# Designing a minibinder against a RelE/ParE family toxin

The target was a type II toxin-antitoxin system RelE/ParE family toxin from Gemmataceae.

Target sequence: MSYAVVWAPTAERQLAAVWTAAADRAAVTAASAWLDKRLASDPLRFGRPIDSSVHRSGSFDGLGVEFEVIEDDKRVIVHGVFTVP

Starting binder: SDEDLAELLPERLRAALEGVSFSVRFELFSKVMEAAEEADPGERDAAFDRAVDAGERLLRSRGVSPSKVDAFRSVASDIMSDVRRERFRESLDQ

All structures and outcomes described here were predicted by computation, and none was measured experimentally.

## Variant 1

The binder changes were Glu7 to Trp, Phe22 to Leu, Phe26 to Met and Glu37 to Asp. On helix 1, Glu7 had grazed target Arg13. On helix 2, Phe22 had rested against target Trp7, Glu12, Leu15 and Asp36, and Phe26 against target Leu15, Ala16, Trp19 and Thr29, while Glu37 had formed a salt bridge with target Arg25.

Predicted affinity fell sharply, so the starting design remained the running best. The new tryptophan met target Arg13 and the bridge survived, but Leu22 lost target Glu12, and Met26 lost target Ala16 and Thr29. Removing both phenyl rings probably loosened the fit.

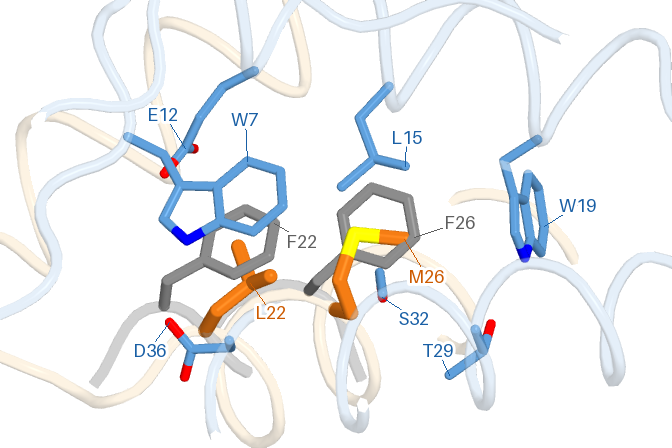
Binder Phe22 to Leu and Phe26 to Met, with old side chains gray, new ones orange, and target residues, including Trp7, Leu15 and Trp19, blue. These views use one predicted model apiece and draw its polar contacts as dashes; some don't hold up in repeat predictions, and the text doesn't count them.

## Variant 2

Binder Arg14 changed to Tyr and Glu34 to Arg. Arg14, on helix 1, had touched target Pro9 and bridged to target Glu12; Glu34, on helix 2, had lain against target Trp19.

The predicted loss was large. Tyr14 reached target Glu12 without a salt bridge, and Arg34 brought positive charge near target Arg25. Both lost attraction and added repulsion may have contributed.

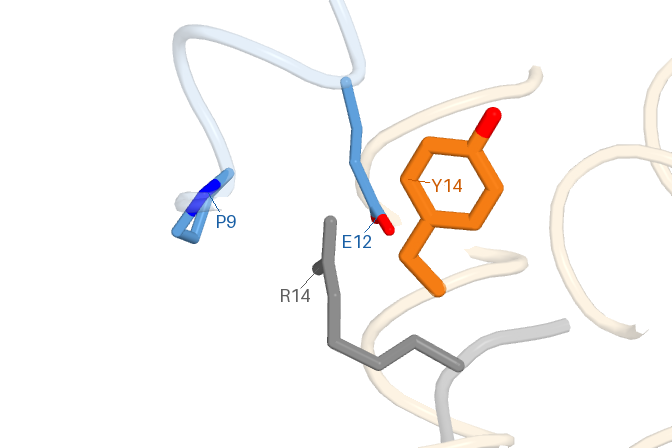
Binder Arg14 to Tyr, beside target Pro9 and Glu12.

## Variant 3

This variant changed binder Asp2 to Met and Glu37 to Asp. Asp2 had no lasting target contact, while Glu37 had paired with target Arg25.

Predicted affinity rose, making this the running best. Met2 found no steady partner, and the shorter Asp37 kept the bridge. Elsewhere, binder Pro10 met target Ala16 and binder Phe22 met target Ser32, suggesting a better seating that could not be assigned to either change.

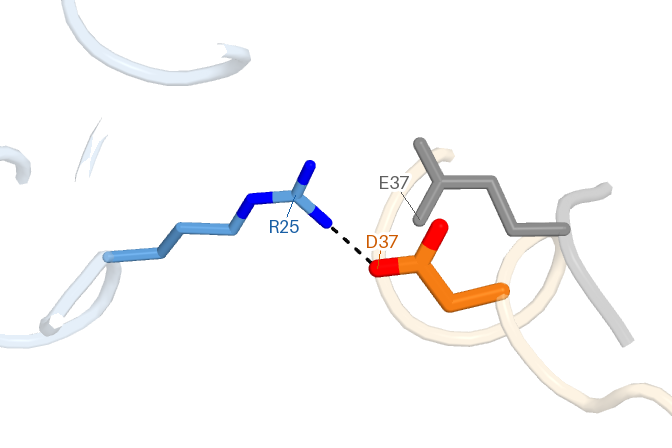
Binder Glu37 to Asp, beside target Arg25.

## Variant 4

Binder Glu7, which had leaned on target Ala17, changed to Gln, and Phe88, on helix 4 without a steady target contact, changed to Ala.

Predicted affinity held about level, and neither change was kept. Gln7 only brushed target Arg13, Ala16 and Ala17, and Ala88 stayed unengaged. The charge at binder position 7 seemed dispensable.

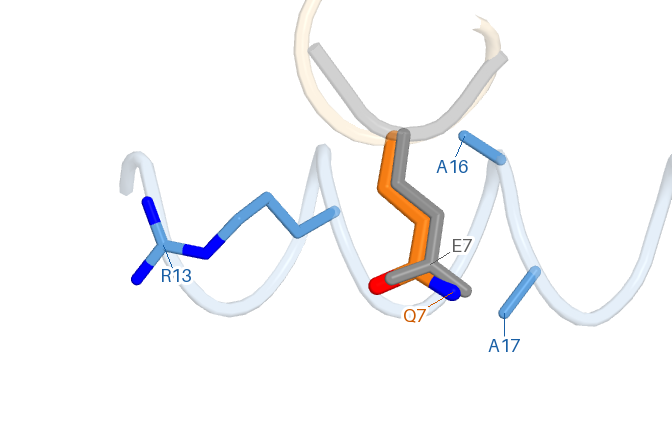
Binder Glu7 to Gln, near target Arg13, Ala16 and Ala17.

## Variant 5

Binder helix 1 received Glu3 to Gln, Glu7 to Ser, Glu11 to Ile and Arg14 to Ile. The glutamates had lain by target Thr20, Ala17 and Arg13, respectively. Arg14, besides contacting target Pro9 and Glu12, had hydrogen-bonded to the backbone of target Trp7.

A large predicted loss followed. Both isoleucines touched target Pro9, but the hydrogen bond and salt bridge of Arg14 were gone. Nonpolar contact apparently could not replace them.

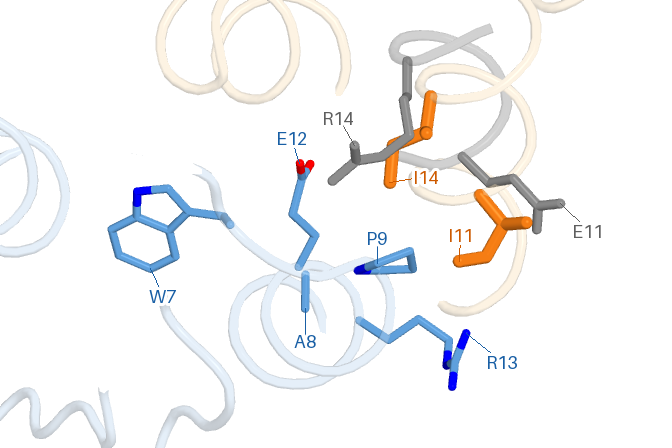
Binder Arg14 to Ile and Glu11 to Ile, near target Trp7, Pro9, Glu12 and Arg13.

## Variant 6

The binder took Glu11 to Thr, Ser23 to Arg, Phe29 to Lys and Asp37 to Gln. Glu11 and Ser23 had skimmed target Arg13 and Asp36, respectively; Phe29 had covered target Ala16 and Trp19; Asp37 had bridged to target Arg25.

Predicted affinity fell steeply, and the binder could not be placed reliably. Putting a charge on a hydrophobic patch while removing a salt bridge was a plausible cause.

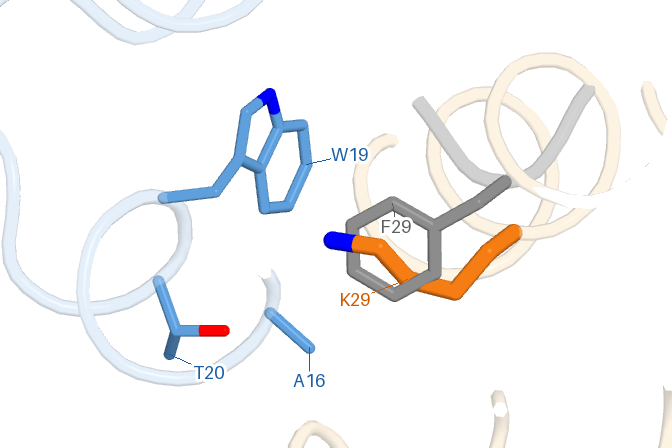
Binder Phe29 to Lys, with target Ala16, Trp19 and Thr20.

## Variant 7

Binder Glu3 changed to Ile, Ala6 to Ser, Arg25 to Lys and Glu34 to Arg. Glu3 and Ala6 had grazed target Thr20, binder Arg25 had paired with target Glu12, and Glu34 had touched target Trp19.

The result was a large predicted loss. Lys25 kept the salt bridge and Arg34 still met target Trp19, but binder Arg14 lost its backbone hydrogen bond. The damage may have been indirect, since contacts at the changed positions explained little.

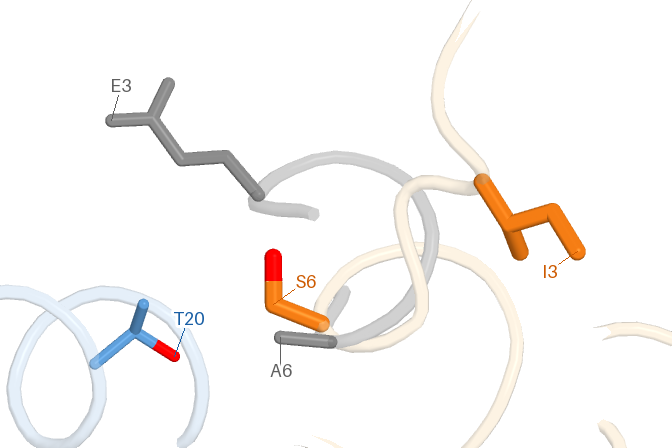
Binder Ala6 to Ser and Glu3 to Ile, near target Thr20.

## Variant 8

Here the binder carried Glu7 to Asp, Pro10 to Ile, Phe22 to Tyr and Arg25 to Glu. The old residues had contacted, respectively, target Ala17, Ala16, the patch around Trp7, and Glu12.

Predicted affinity fell far below the running best. Although Asp7 gained a salt bridge with target Arg13, Tyr22 lost target Ser32 and Asp36, and Glu25 faced the like charge of target Glu12. Turning attraction into repulsion was probably costly.

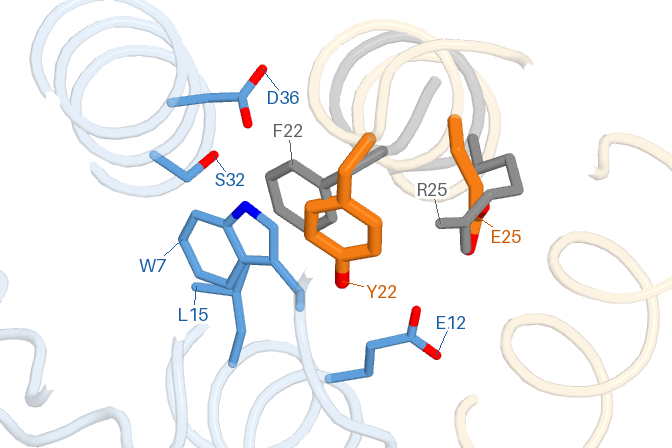
Binder Phe22 to Tyr and Arg25 to Glu, with target Trp7, Glu12 and Leu15.

## Variant 9

Binder Glu11 changed to Trp, Arg14 to Leu, Phe22 to Tyr and Ser30 to Ala. Glu11 had brushed target Arg13, Arg14 and Phe22 had both engaged target Trp7 and Glu12, and Ser30 had touched target Trp19.

The predicted loss was severe. No dependable arrangement emerged to explain it, though leucine's inability to make arginine's polar bonds was a likely factor.

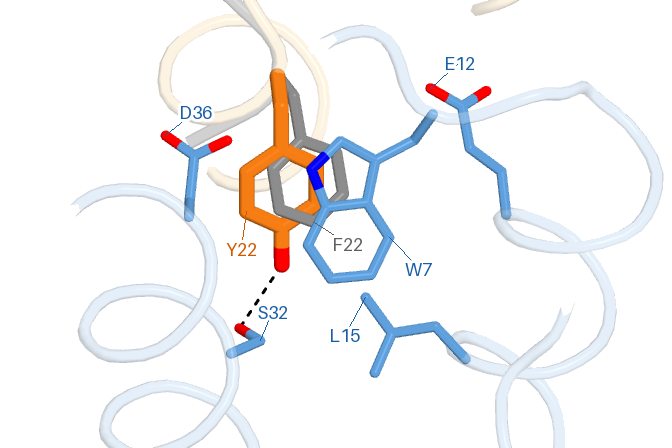
Binder Phe22 to Tyr, with target Trp7, Glu12 and Leu15.

## Variant 10

The binder changes were Glu7 to Gln and Ser30 to Val. Glu7 had rested on target Ala17, and Ser30 on target Trp19.

A predicted gain made this the running best. Gln7 lightly touched target Arg13 and Ala17, while Val30 lay against target Trp19. Nonpolar valine plausibly suited the indole ring better than serine did. Gln7 had brought no gain in variant 4, which also pointed to valine, although neither change was tried alone.

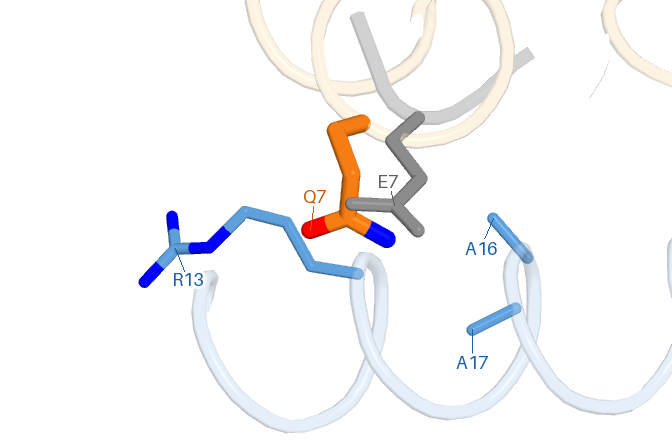
Binder Glu7 to Gln, near target Arg13, Ala16 and Ala17.

## Variant 11

Binder Ala6 changed to Val and Phe22 to Glu. Ala6 had sat against target Ala16 and Thr20, and Phe22 against target Trp7, Glu12 and Leu15.

Predicted affinity fell heavily, leaving the binder's placement uncertain. Glu22 may have been repelled by target Glu12 and Asp36, and branched Val6 may have crowded a close approach.

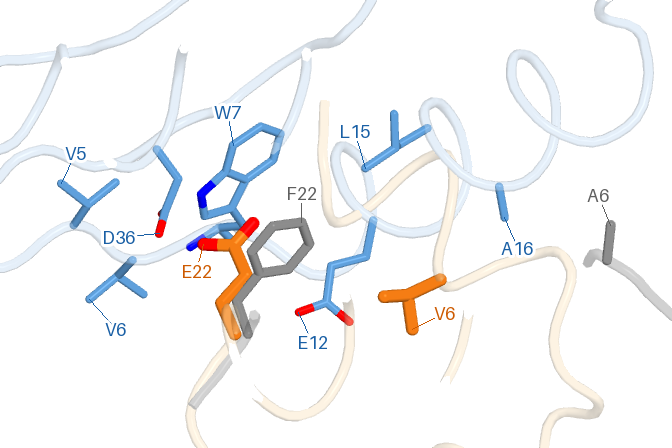
Binder Phe22 to Glu and Ala6 to Val, overlaid on the earlier design's pose, near target Trp7, Glu12, Ala16 and Asp36.

## Variant 12

This variant combined binder Glu3 to Ile with Phe22 to His. Glu3 had just reached target Thr20, while Phe22 had contacted target Trp7, Glu12 and Leu15.

Predicted affinity was essentially unchanged, and the running best stood. Ile3 had no steady partner. His22 gave up target Leu15 but hydrogen-bonded to target Glu12, perhaps a roughly even trade.

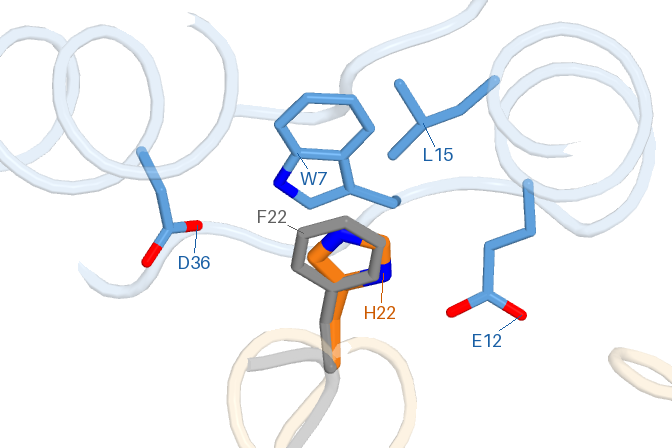
Binder Phe22 to His, with target Trp7, Glu12, Leu15 and Asp36.

## Variant 13

The binder received Met2 to Leu, Glu3 to Asp, Ala6 to Lys and Glu34 to Ala. Met2, Glu3 and Ala6 had clustered around target Thr20, and Glu34 had flanked target Trp19.

There was a large predicted loss. Leu2 and Asp3 made no lasting contact, Ala34 scarcely reached target Trp19, and Lys6 approached target Arg25. Charge repulsion and thinner packing were both likely contributors.

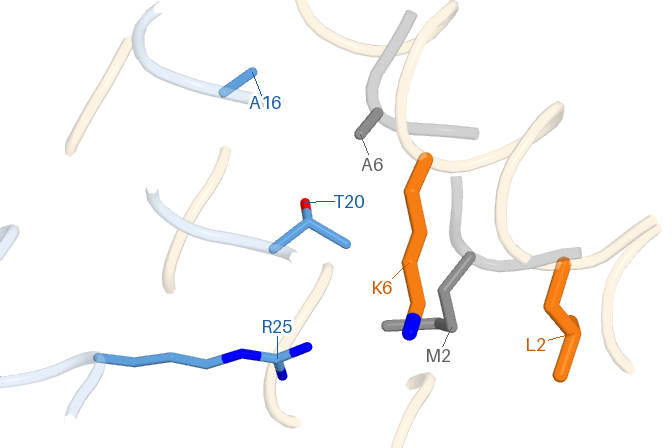
Binder Ala6 to Lys and Met2 to Leu, near target Ala16, Thr20 and Arg25.

## Variant 14

Binder Ala6 changed to Phe and Arg14 to Ala. Ala6 had fitted against target Ala16 and Thr20, and Arg14 had engaged target Trp7, Pro9 and Glu12.

Predicted affinity fell sharply. Ala14 only grazed target Glu12, and Phe6, despite its bulk, only grazed target Thr20. Losing the arginine's bonds probably mattered, though a poorly fitting ring could have added to the cost.

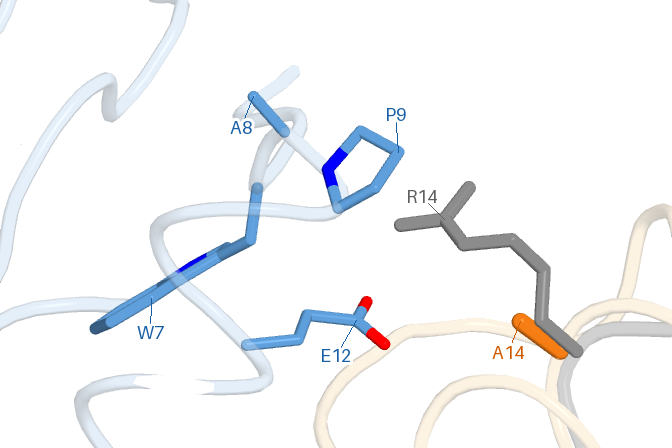
Binder Arg14 to Ala, with target Trp7, Ala8, Pro9 and Glu12.

## Variant 15

Binder helix 2 took Arg25 to Glu, Phe26 to Gln, Val30 to Leu and Asp37 to Tyr. Binder Arg25 and Asp37 had bridged to target Glu12 and Arg25, respectively, while Phe26 and Val30 had lined target Trp19.

The predicted loss was large, with no trustworthy model of the complex. Removing both bridges and an aromatic contact presumably left too little to position the helix.

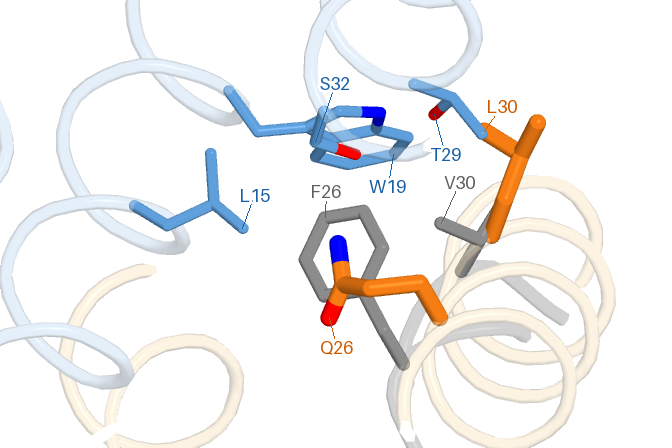
Binder Phe26 to Gln and Val30 to Leu, with target Leu15, Trp19, Thr29 and Ser32.

## Variant 16

Binder Met2 changed to Gln, Gln7 to Asp, Arg25 to His and Phe26 to Met. Met2 and Gln7 had made only glancing contacts. Binder Arg25 had paired with target Glu12, and Phe26 had covered target Leu15 and Trp19.

Predicted affinity fell a long way. Met26 kept those partners, but His25 lost hold of the target. Shorter and mostly uncharged, histidine was probably a poor substitute in the salt bridge.

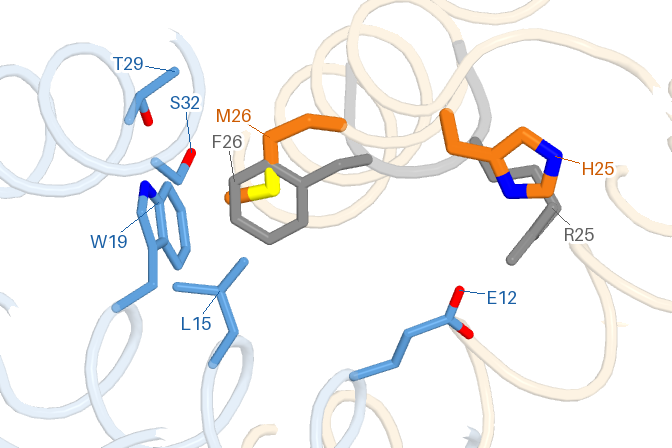
Binder Phe26 to Met and Arg25 to His, near target Glu12, Leu15 and Trp19.

## Variant 17

The binder changes were Met2 to Tyr and Phe29 to Thr. Met2 had skimmed target Thr20 and Arg25, and Phe29 had spanned target Ala16 and Trp19.

A large predicted loss resulted. Neither new residue held a target contact, and threonine was probably too small to reach the surface that phenylalanine had covered.

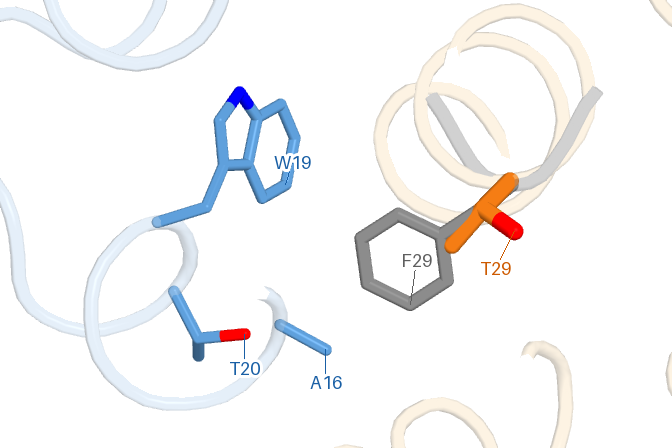
Binder Phe29 to Thr, with target Ala16, Trp19 and Thr20.

## Variant 18

Binder Phe22 changed to Leu, Asp37 to Glu, Ser77 to Glu and Arg84 to Asn. Phe22 had touched target Trp7, Glu12 and Leu15, and Asp37 had paired with target Arg25; the others, on helix 4, had no steady partners.

Predicted affinity fell, though less steeply than in variant 17. Glu37 kept the bridge and binder Ser23 gained hydrogen bonds to target Asp36, but Leu22 lost target Leu15. Reduced packing may have outweighed the new bonds.

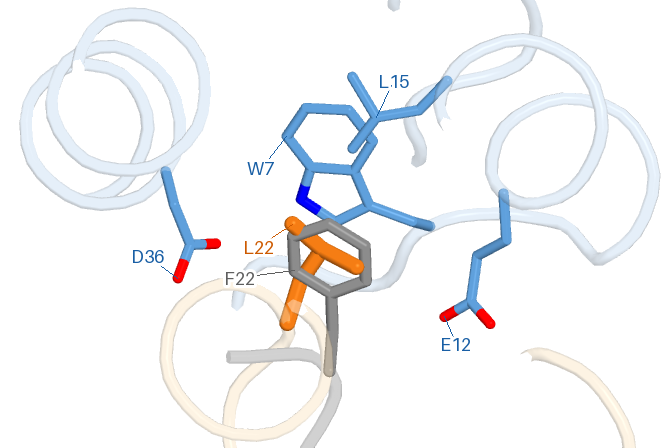
Binder Phe22 to Leu, with target Trp7, Glu12, Leu15 and Asp36.

## Variant 19

The binder received Glu3 to Ile, Pro10 to Met, Phe22 to His and Ser91 to Ala. Glu3 had brushed target Thr20, and Pro10 target Glu12 and Ala16. Phe22 had rested on target Trp7, Glu12 and Leu15, while Ser91, on helix 4, had no lasting contact.

Predicted affinity rose, and these changes were kept. Met10 settled against target Glu12 and Ala16, and Ile3 against target Ala17 and Thr20. His22 hydrogen-bonded to target Glu12, and binder Gln7 to the backbone of target Arg13. Only Met10 and Ala91 distinguished this from variant 12. Since Ala91 stayed unengaged, methionine was the likelier contributor, perhaps by reseating helix 1.

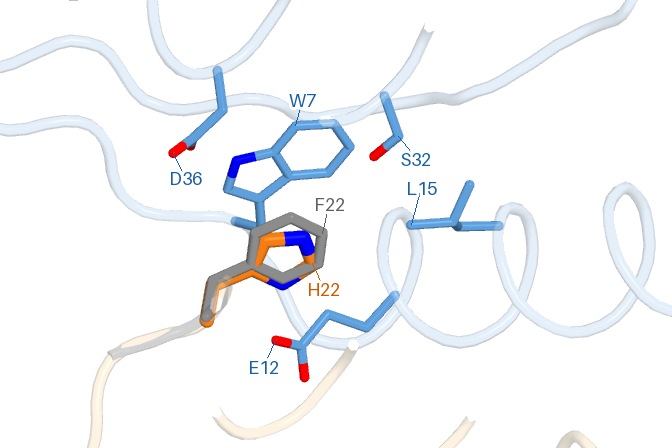
Binder Phe22 to His, with target Trp7, Glu12 and Leu15.

## What the predictions favored

Variant 19 was the overall best, with a large predicted gain over the start. It carried Asp2 to Met, Glu3 to Ile, Glu7 to Gln, Pro10 to Met, Phe22 to His, Ser30 to Val, Glu37 to Asp and Ser91 to Ala.

Final binder: SMIDLAQLLMERLRAALEGVSHSVRFELFVKVMEAADEADPGERDAAFDRAVDAGERLLRSRGVSPSKVDAFRSVASDIMSDVRRERFREALDQ

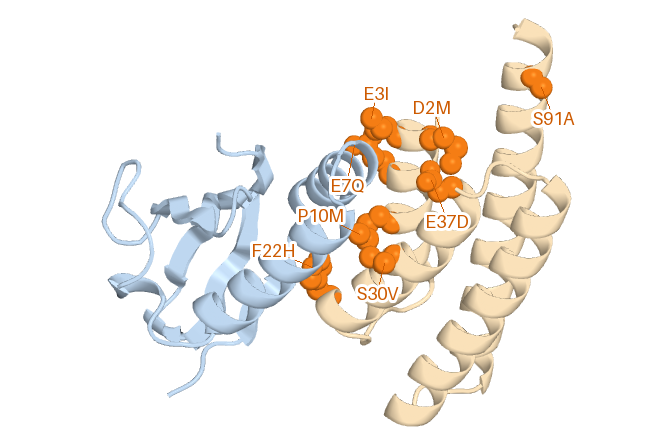
The final complex, with the target pale blue, the binder pale orange, and side chains that differ from the start as orange spheres.

Because changes came in groups, the preferences at single positions remained inferences. The predictions favored a hydrophobic center, with binder Phe26, Phe29, Val30 and Met33 around target Trp19, flanked by matched charges: binder Arg14 and Arg25 against target Glu12, and an acid at binder position 37 against target Arg25. Binder position 22 did best with phenylalanine or histidine beside target Trp7. Along binder helix 1, the favored combination was nonpolar Ile3 and Met10, small Ala6 and hydrogen-bonding Gln7.

The predictions argued against replacing either of those binder arginines, removing the rings at binder positions 26 and 29, putting an acid at binder position 22, or bringing positive charge near target Arg25 from binder positions 6 or 34.